Researcher: The target is a SPOR domain-containing protein, possibly just one domain of it, and the binder is a nanobody.

Target: MTKYILVLYMCSMLSNNCPSSHYPGYQFETHTSCVEYGYRLAYGTFKNLEEMEEFEQEYIENSKIVVKFECKEINVPKPIVPPAKPKTNA

Starting design: QVQLQESGGGLVQAGGSLRLSCAASGSSFSRLNMGWYRQAPGKLRELVAAINVFGITNYADSVKGRFTISRDNAKNTVYLQMNSLKAEDTAVYYCNAFVAKGGRFYDYWGQGTQVTVSS

Predicted starting complex, target first:
Amino acid sequence: MTKYILVLYMCSMLSNNCPSSHYPGYQFETHTSCVEYGYRLAYGTFKNLEEMEEFEQEYIENSKIVVKFECKEINVPKPIVPPAKPKTNA
Amino acid sequence: QVQLQESGGGLVQAGGSLRLSCAASGSSFSRLNMGWYRQAPGKLRELVAAINVFGITNYADSVKGRFTISRDNAKNTVYLQMNSLKAEDTAVYYCNAFVAKGGRFYDYWGQGTQVTVSS
Repeated sequence: MTKYILVLYMCSMLSNNCPSSHYPGYQFETHTSCVEYGYRLAYGTFKNLEEMEEFEQEYIENSKIVVKFECKEINVPKPIVPPAKPKTNA
Repeated sequence: QVQLQESGGGLVQAGGSLRLSCAASGSSFSRLNMGWYRQAPGKLRELVAAINVFGITNYADSVKGRFTISRDNAKNTVYLQMNSLKAEDTAVYYCNAFVAKGGRFYDYWGQGTQVTVSS
């Protein structure tokens, strides 16, 4: 079964490096739904950086921090679920 | 720092319902991406349900249509309503918040609450 997972990245455009990533475990049936969620999550994550103390905000600006995301295709086996039995026959 | 405290776990019969609560403190709750994860013995921890800062939800396939995540920002609390419970839902349920800070991602976890579904 094809699924998409979402990975967040914390990147510095000064160094062109993404030293931190996060996979929260979200899964999506379609690439489009993953992308829509990804834009919202990345935006919300970046906005939370603006609420940091002044010293941390200076780091964000000087390092040119951006939050990126990626939607990766994966194949997940479907679980085998037996039919439910009547209670009297269980 | 964020502190998370789960409550509402217990023993319930199959087909029954249970509501988990997770109270958050030590941070601005409305800025947290919240989630419920579970771990059964011998298995990896898996996402059950998540709700982001915009209220957008994500559910594991195994719980879609049966479980509902919600948040109450006024009470700094996230909920998991679990209906039509099955034996396979038996696990320790963990509340999670994740946040980006200082160029890194951090996860905060509660202590976990046991949910046991009897047949």

How does the nanobody sit?

Modeller: Every structure and binding effect here is inferred by computation, not observed. Numbering runs sequentially along each chain, without an antibody scheme. The binder's CDR3 covers target strands around Leu8, Met10 and His22, using Phe98 and Phe105. Its CDR2 and framework meet the target's Pro24 to Glu29 loop, while CDR2 and CDR1 lie along the helical stretch from the target's Tyr37 to Glu51.

Researcher: Is Asn58Gln, in CDR2, predicted to leave binding unchanged?

Modeller: No, predicted binding goes down. Like asparagine, glutamine touches the target's Tyr26 and hydrogen-bonds to its Gln27 backbone, and it also reaches target Phe28 and Tyr37. Those added contacts don't explain the decline, though a flexible polar side chain may suit aromatic surroundings poorly.

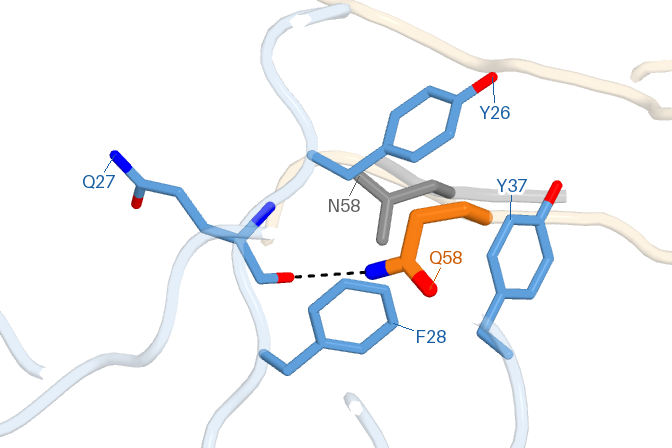
Asn58Gln beside target Tyr26, Gln27, Phe28 and Tyr37, with the old side chain gray, the new one orange and target residues blue. In every panel, a dashed line is a polar contact in that particular model; some don't hold up in repeat predictions, and the text doesn't count them.

Researcher: Is the interaction likely to be reinforced by Gly102Phe/Asp107Gly in CDR3?

Modeller: No, it is likely undermined. Both original residues only graze the target. Phe102 settles against target Phe55 and Glu56, but Gly107 makes no lasting contact, and the binder loses Asn58's hydrogen bond and Phe54's contact with target Arg40. Those losses may outweigh the new packing.

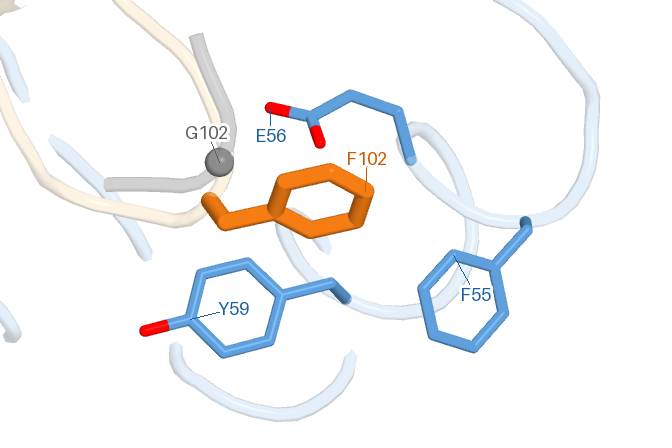
Gly102Phe with target Phe55, Glu56 and Tyr59.

Researcher: Does Phe54Ser/Phe98Thr, in CDR2 and CDR3, leave predicted binding intact?

Modeller: No, it is expected to impair binding severely, and the mutant cannot be placed with confidence. Originally Phe54 rests on target Arg40, Tyr43 and Gly44, and Phe98 on target Leu8, His22, Pro24 and Leu41. Small polar residues probably cannot replace that much nonpolar surface, but either edit could be responsible.

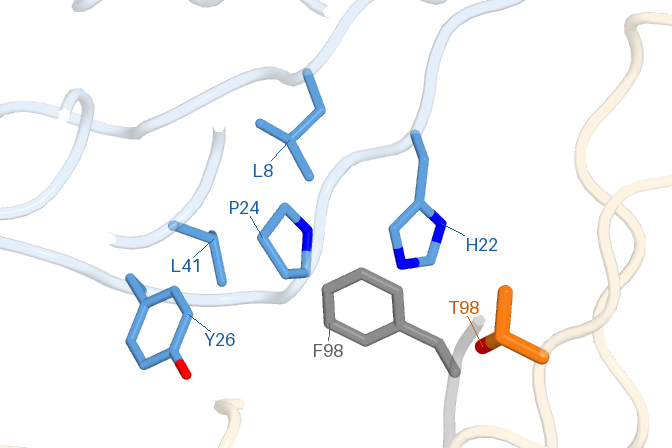
Phe98Thr with target Leu8, His22, Pro24, Tyr26 and Leu41.

Researcher: Could Phe98Pro/Asp107Thr, both in CDR3, give the binder a tighter hold?

Modeller: No, the modelled hold is far looser, with no reliable pose. Asp107 only brushes the target's His22, so I suspect the loss of the Phe98 ring, perhaps compounded by proline constraining the backbone.

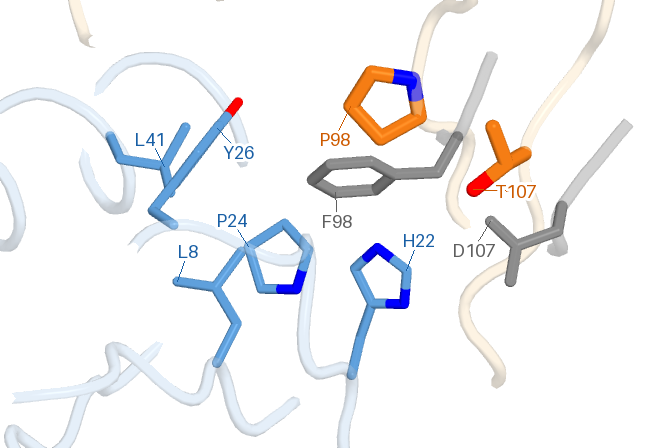
Phe98Pro/Asp107Thr with target Leu8, His22, Pro24, Tyr26 and Leu41.

Researcher: Label the CDR3 mutant Phe98Leu/Arg104Pro as a predicted gain, loss or neutral.

Modeller: A large predicted loss, again without a trustworthy pose. Leucine is hydrophobic but may be too small to replace the ring. Arg104 hardly meets target Met10 and Ser20, yet proline there could distort the loop, so the cause is unresolved.

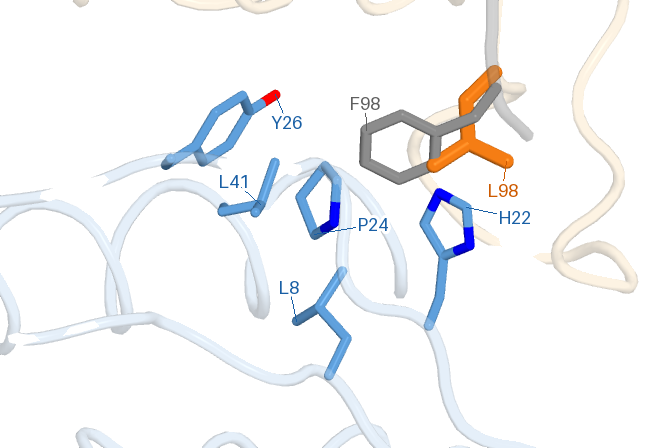
Phe98Leu, laid onto the earlier design's pose, with target Leu8, His22, Pro24, Tyr26 and Leu41.

Researcher: Do the predictions leave binding unchanged with Arg31Glu/Asn52Phe, in CDR1 and CDR2?

Modeller: Yes, predicted binding is about the same, although the pose shifts. Glu31 gives up arginine's salt bridge to the target's Glu51. Phe52 touches target Tyr37, as asparagine does, and adds Arg40 and Leu41, while the framework loses contacts with the target loop around Pro24. The changes seem to cancel, and the starting sequence remains the working design.

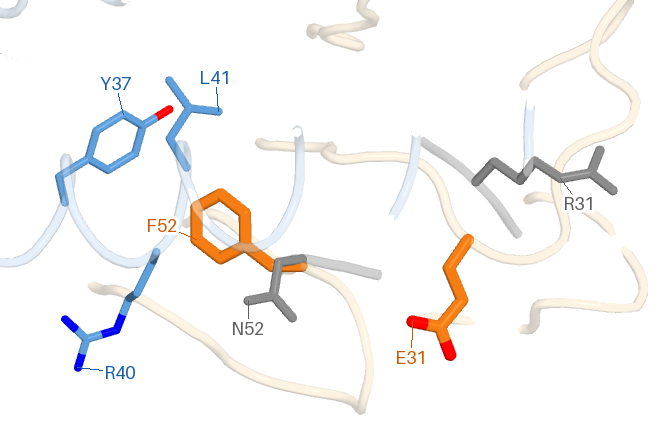
Arg31Glu/Asn52Phe with target Tyr37, Arg40 and Leu41, the old binder laid onto the new pose.

Researcher: Is Gly103Leu, in CDR3, likely to reinforce the interaction?

Modeller: Yes, it is likely reinforced. Glycine scarcely reaches the target, whereas leucine nestles against target Met10, Cys11, Ser12, Pro19, Tyr59 and Ile65, and its backbone hydrogen-bonds to Ser20. It appears to fill a vacant, largely nonpolar patch. This mutant becomes the working design.

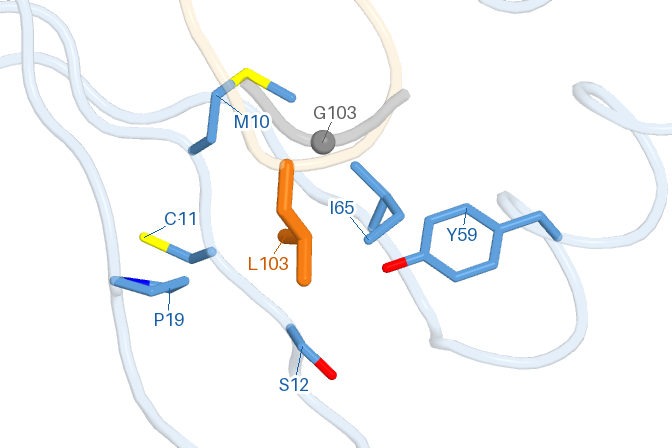
Gly103Leu with target Met10, Cys11, Ser12, Pro19, Tyr59 and Ile65.

Researcher: Is Ile56Thr/Asn58Tyr, in CDR2, expected to leave binding intact?

Modeller: Yes, and predicted binding improves. Thr56 keeps isoleucine's contacts with target Tyr37 and Arg40. Tyr58 retains the hydrogen bond to the target's Gln27 backbone and extends from Tyr26 to Phe28 and Tyr37. The binder's Asn33 also gains a hydrogen bond to target Thr45. A ring among aromatics is a plausible benefit, but neither edit is isolated. Both join the working design.

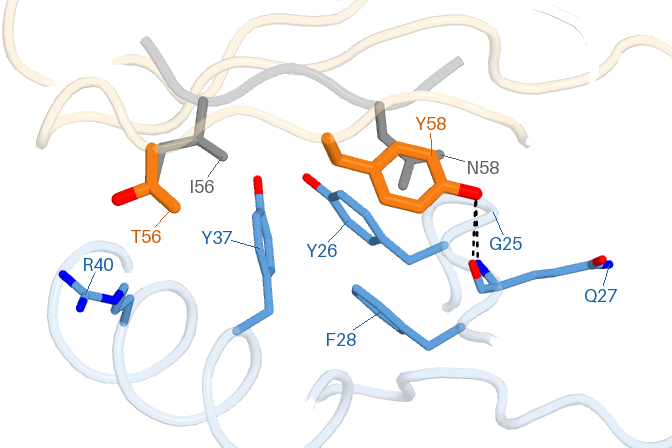
Ile56Thr/Asn58Tyr with target Gly25, Tyr26, Gln27, Phe28, Tyr37 and Arg40.

Researcher: Could Asn33Leu, in CDR1, tighten the hold?

Modeller: No, the predicted hold is much looser, and no dependable pose emerges. Leucine cannot make asparagine's hydrogen bond to the target's Thr45, and its branched, nonpolar side chain may also fit badly against that helix.

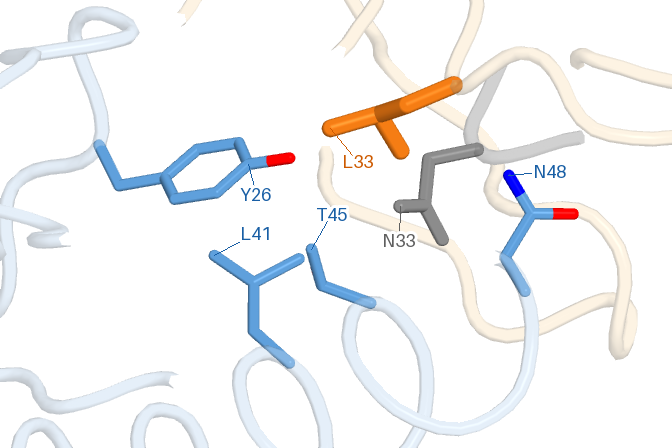
Asn33Leu with target Tyr26, Leu41, Thr45 and Asn48.

Researcher: Is Leu103Arg/Phe105Leu, in CDR3, a computed gain, loss or neutral?

Modeller: A computed loss. Arg103 hydrogen-bonds to target Tyr59 but abandons leucine's contacts with Met10, Cys11, Pro19 and Ile65. Leu105 keeps most of phenylalanine's neighbours, losing target Tyr9. A charge probably suits the nonpolar patch poorly, although both edits may contribute.

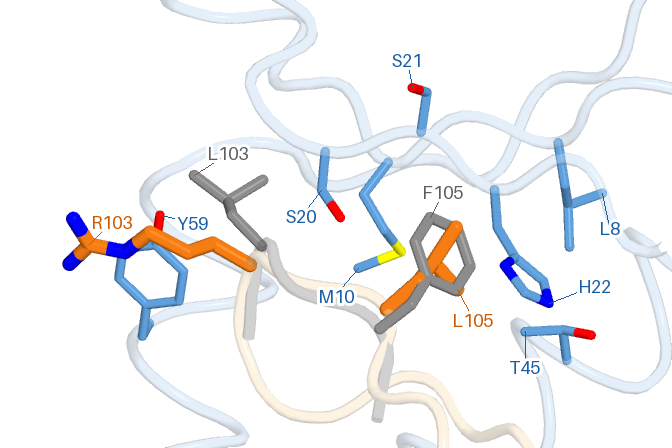
Leu103Arg/Phe105Leu with target Leu8, Met10, Ser20, Ser21, His22, Thr45 and Tyr59.

Researcher: Should we expect unchanged binding from Phe54Ser/Tyr58Arg in CDR2?

Modeller: No, predicted binding falls sharply. Ser54 loses the ring's contacts with target Tyr43 and Gly44, and the binder's Asn33 loses its hydrogen bond. Arg58 keeps all of tyrosine's partners. That makes Phe54Ser a suspect in a second mutant, though placing a charge among aromatics could also be costly.

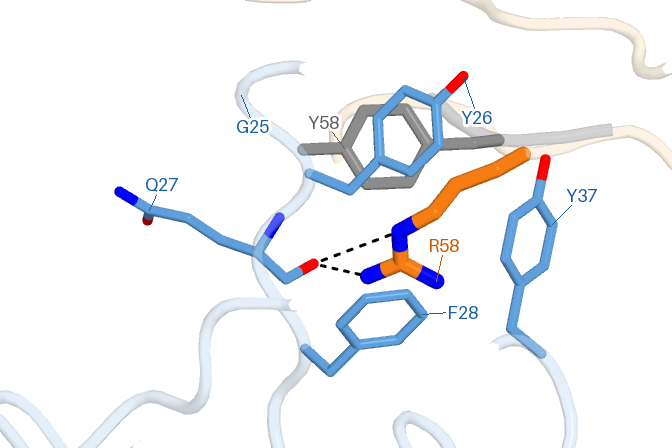
Tyr58Arg with target Gly25, Tyr26, Gln27, Phe28 and Tyr37.

Researcher: Is the interaction likely to be reinforced by Tyr58Ile, also in CDR2?

Modeller: No, it is likely left much as it is, so the working design keeps tyrosine. Isoleucine touches the same three target aromatics without the hydrogen bond to Gln27. Since glutamine makes all those contacts and fares poorly, hydrophobic character seems to matter more here than the bond. The binder's Asn33 also loses its bond to target Thr45, so that bond alone probably doesn't explain Asn33Leu.

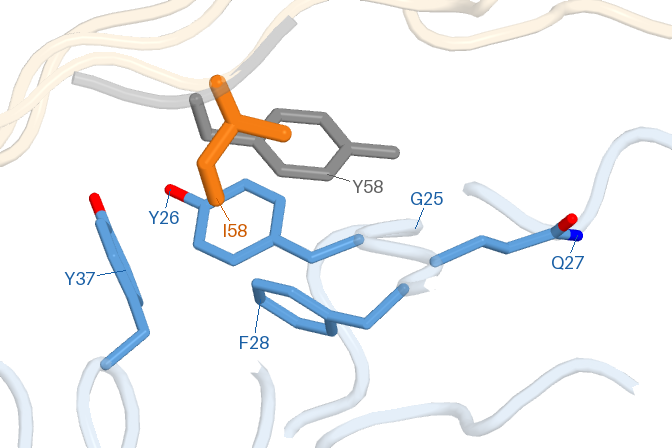
Tyr58Ile with target Gly25, Tyr26, Gln27, Phe28 and Tyr37.

Researcher: Does Phe98Trp, in CDR3, leave modelled binding intact?

Modeller: Yes, and it improves modelled binding. Tryptophan meets the same target residues as phenylalanine: Leu8, His22, Pro24 and Leu41. Its larger ring system may fill that space more completely, consistent with the poor showing of mutants carrying smaller residues here. Nearby, the binder's Val53 moves from target Gly44 to Asn48. Trp98 enters the working design.

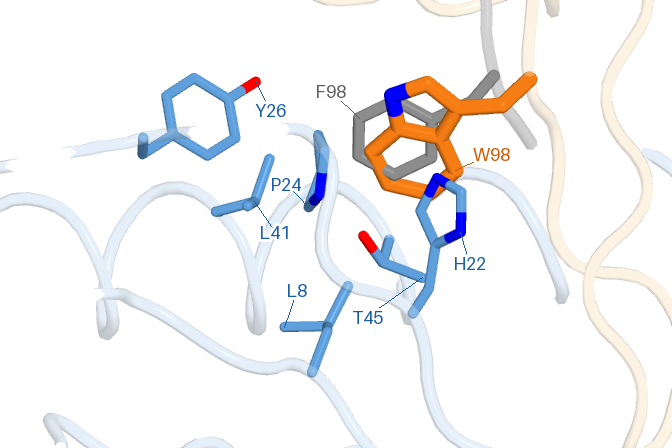
Phe98Trp with target Leu8, His22, Pro24, Tyr26, Leu41 and Thr45.

Researcher: Could Leu103Ala give CDR3 a tighter hold?

Modeller: No, a looser hold is predicted. Alanine keeps the backbone hydrogen bond to target Ser20 and touches Tyr59, but loses Met10, Cys11, Ser12, Pro19 and Ile65. That suggests the backbone bond is insufficient without a side chain covering the patch.

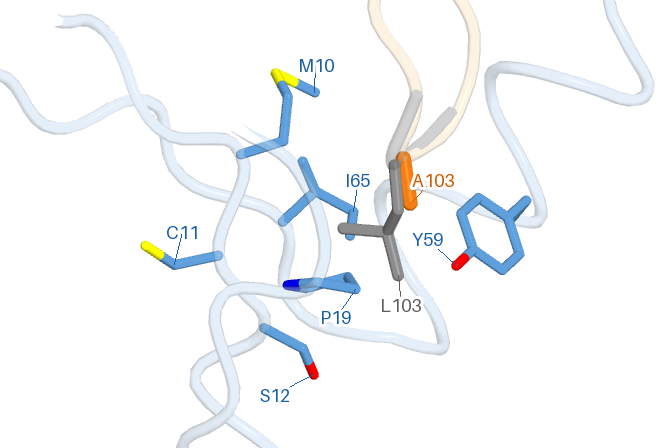
Leu103Ala with target Met10, Cys11, Ser12, Pro19, Tyr59 and Ile65.

Researcher: How would you label Arg31Ala/Leu103Val, in CDR1 and CDR3: gain, loss or neutral?

Modeller: A predicted loss. Ala31 retains the backbone hydrogen bond to target Asn48 but drops arginine's contacts with Glu51. Val103 behaves like alanine, keeping the bond to target Ser20 and touching Tyr59 while missing leucine's other partners. Valine may be too short, but the two effects cannot be separated.

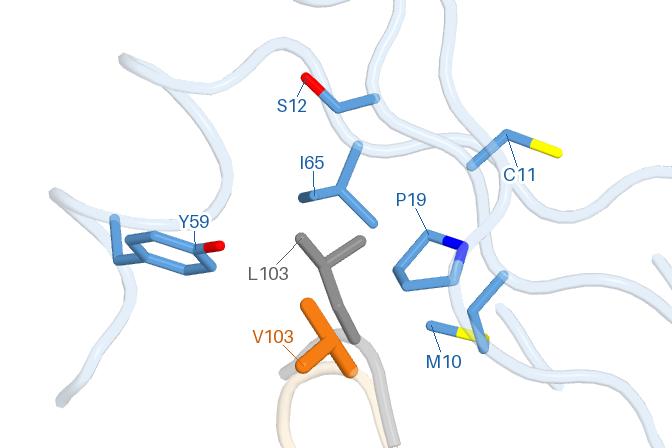
Leu103Val with target Met10, Cys11, Ser12, Pro19, Tyr59 and Ile65.

Researcher: Does the CDR3 reversion Leu103Gly leave predicted binding unchanged?

Modeller: No, binding is predicted to drop. Glycine only skims target Met10, Ser20 and Tyr59, losing leucine's packing and backbone bond. The binder's Lys101 and Gly102 pick up contacts with target Met52 and Glu56, apparently too little to compensate. Leucine's advantage thus persists alongside the later edits.

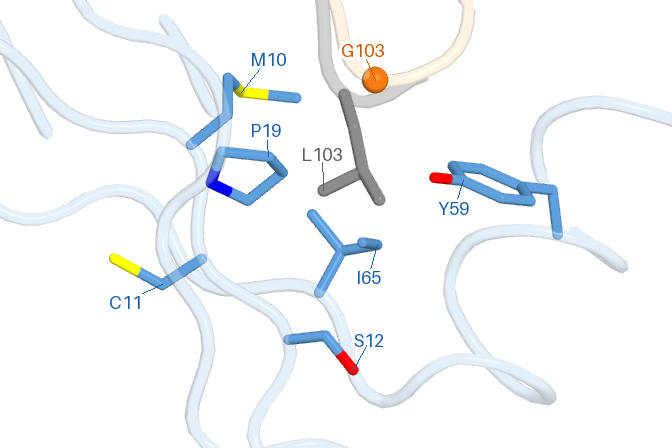
Leu103Gly with target Met10, Cys11, Ser12, Pro19, Tyr59 and Ile65.

Researcher: Is Ala50Val/Leu103Val, in CDR2 and CDR3, likely to strengthen the interaction?

Modeller: No, it is likely to be badly undermined. Val50 adds target Tyr37 to alanine's contact with Tyr26. Val103 touches target Met10 and Tyr59 but misses most of the patch, and the binder's Asp61 loses its salt bridge to target Lys3. The drop exceeds that of the other Val103 mutant, so crowding at position 50 is possible, though unproven.

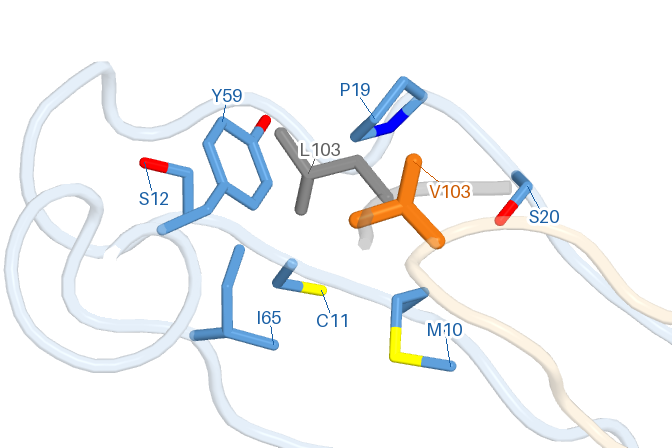
Leu103Val with target Met10, Cys11, Ser12, Pro19, Ser20, Tyr59 and Ile65.

Researcher: Is binding predicted to stay intact with Ser28Thr in CDR1?

Modeller: Yes, predicted binding is essentially untouched. Neither serine nor threonine makes a persistent target contact, so the extra methyl group presumably has little to act on. The working design keeps serine.

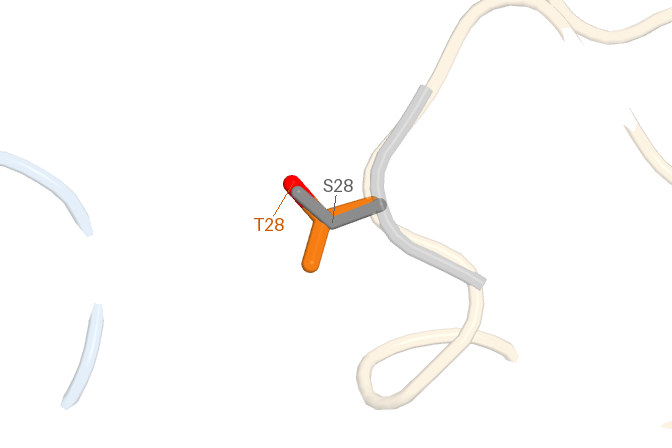
Ser28Thr, with no target residue close enough to be drawn.

Researcher: Could Val53Thr, in CDR2, give a tighter hold?

Modeller: No, the computed hold stays similar. Valine leans on the target's Asn48, while the similarly shaped but more polar threonine only brushes Asn48 and Gly44. That contact seems to contribute little, and valine stays.

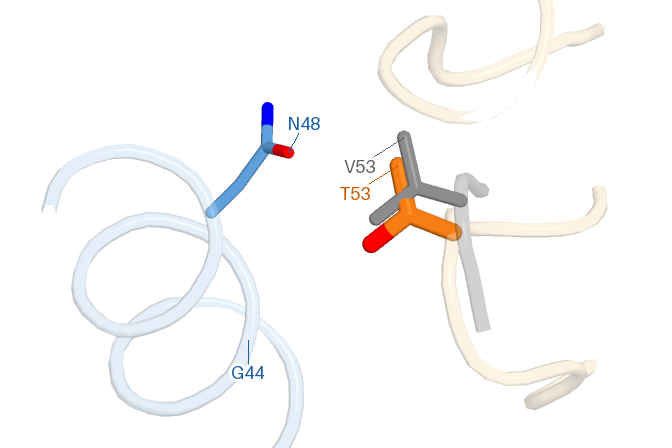
Val53Thr with target Gly44 and Asn48.

Researcher: Which design comes out best overall?

Modeller: The one carrying Ile56Thr/Asn58Tyr/Phe98Trp/Gly103Leu. Its predicted binding is far better than the start's, and its interface is modelled with confidence.

Final design: QVQLQESGGGLVQAGGSLRLSCAASGSSFSRLNMGWYRQAPGKLRELVAAINVFGTTYYADSVKGRFTISRDNAKNTVYLQMNSLKAEDTAVYYCNAWVAKGLRFYDYWGQGTQVTVSS

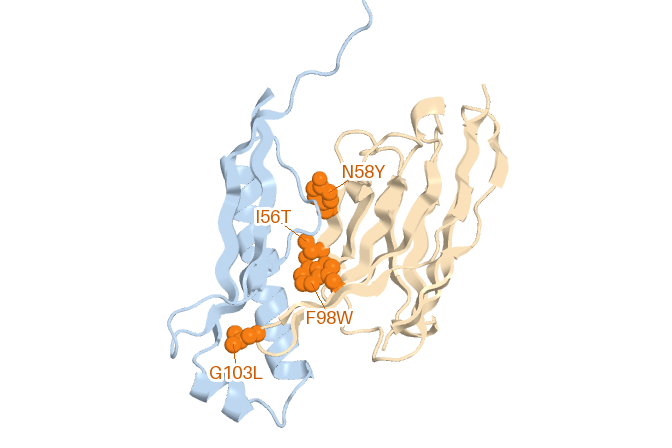
The whole final complex, with the target pale blue, the binder pale orange and side chains that differ from the start as orange spheres.

Researcher: What does this target want from a binder?

Modeller: The predictions favor well-fitted hydrophobic side chains, above all in CDR3. They favor a large aromatic at binder position 98, tryptophan over phenylalanine, against target Leu8, His22, Pro24 and Leu41. At 103 they favor leucine, reaching target Met10, Pro19 and Ile65 while its backbone bonds to Ser20. The binder's Phe105 covers the adjoining strands, though its contribution is not isolated.

In CDR2, tyrosine or isoleucine at 58 suits the target's Tyr26, Phe28 and Tyr37, with Thr56 alongside. Keeping Phe54 against the target helix and a small Ala50 looks prudent, on evidence from paired edits. In CDR1, Asn33 is favored over leucine, while binder positions 28 and 53 tolerate threonine.

The predictions argue against shrinking 98 or 103, putting a charge at 103, or placing a long polar side chain at 58. Touching more target residues is not enough: the side chain's size and chemistry apparently have to match the surface it covers.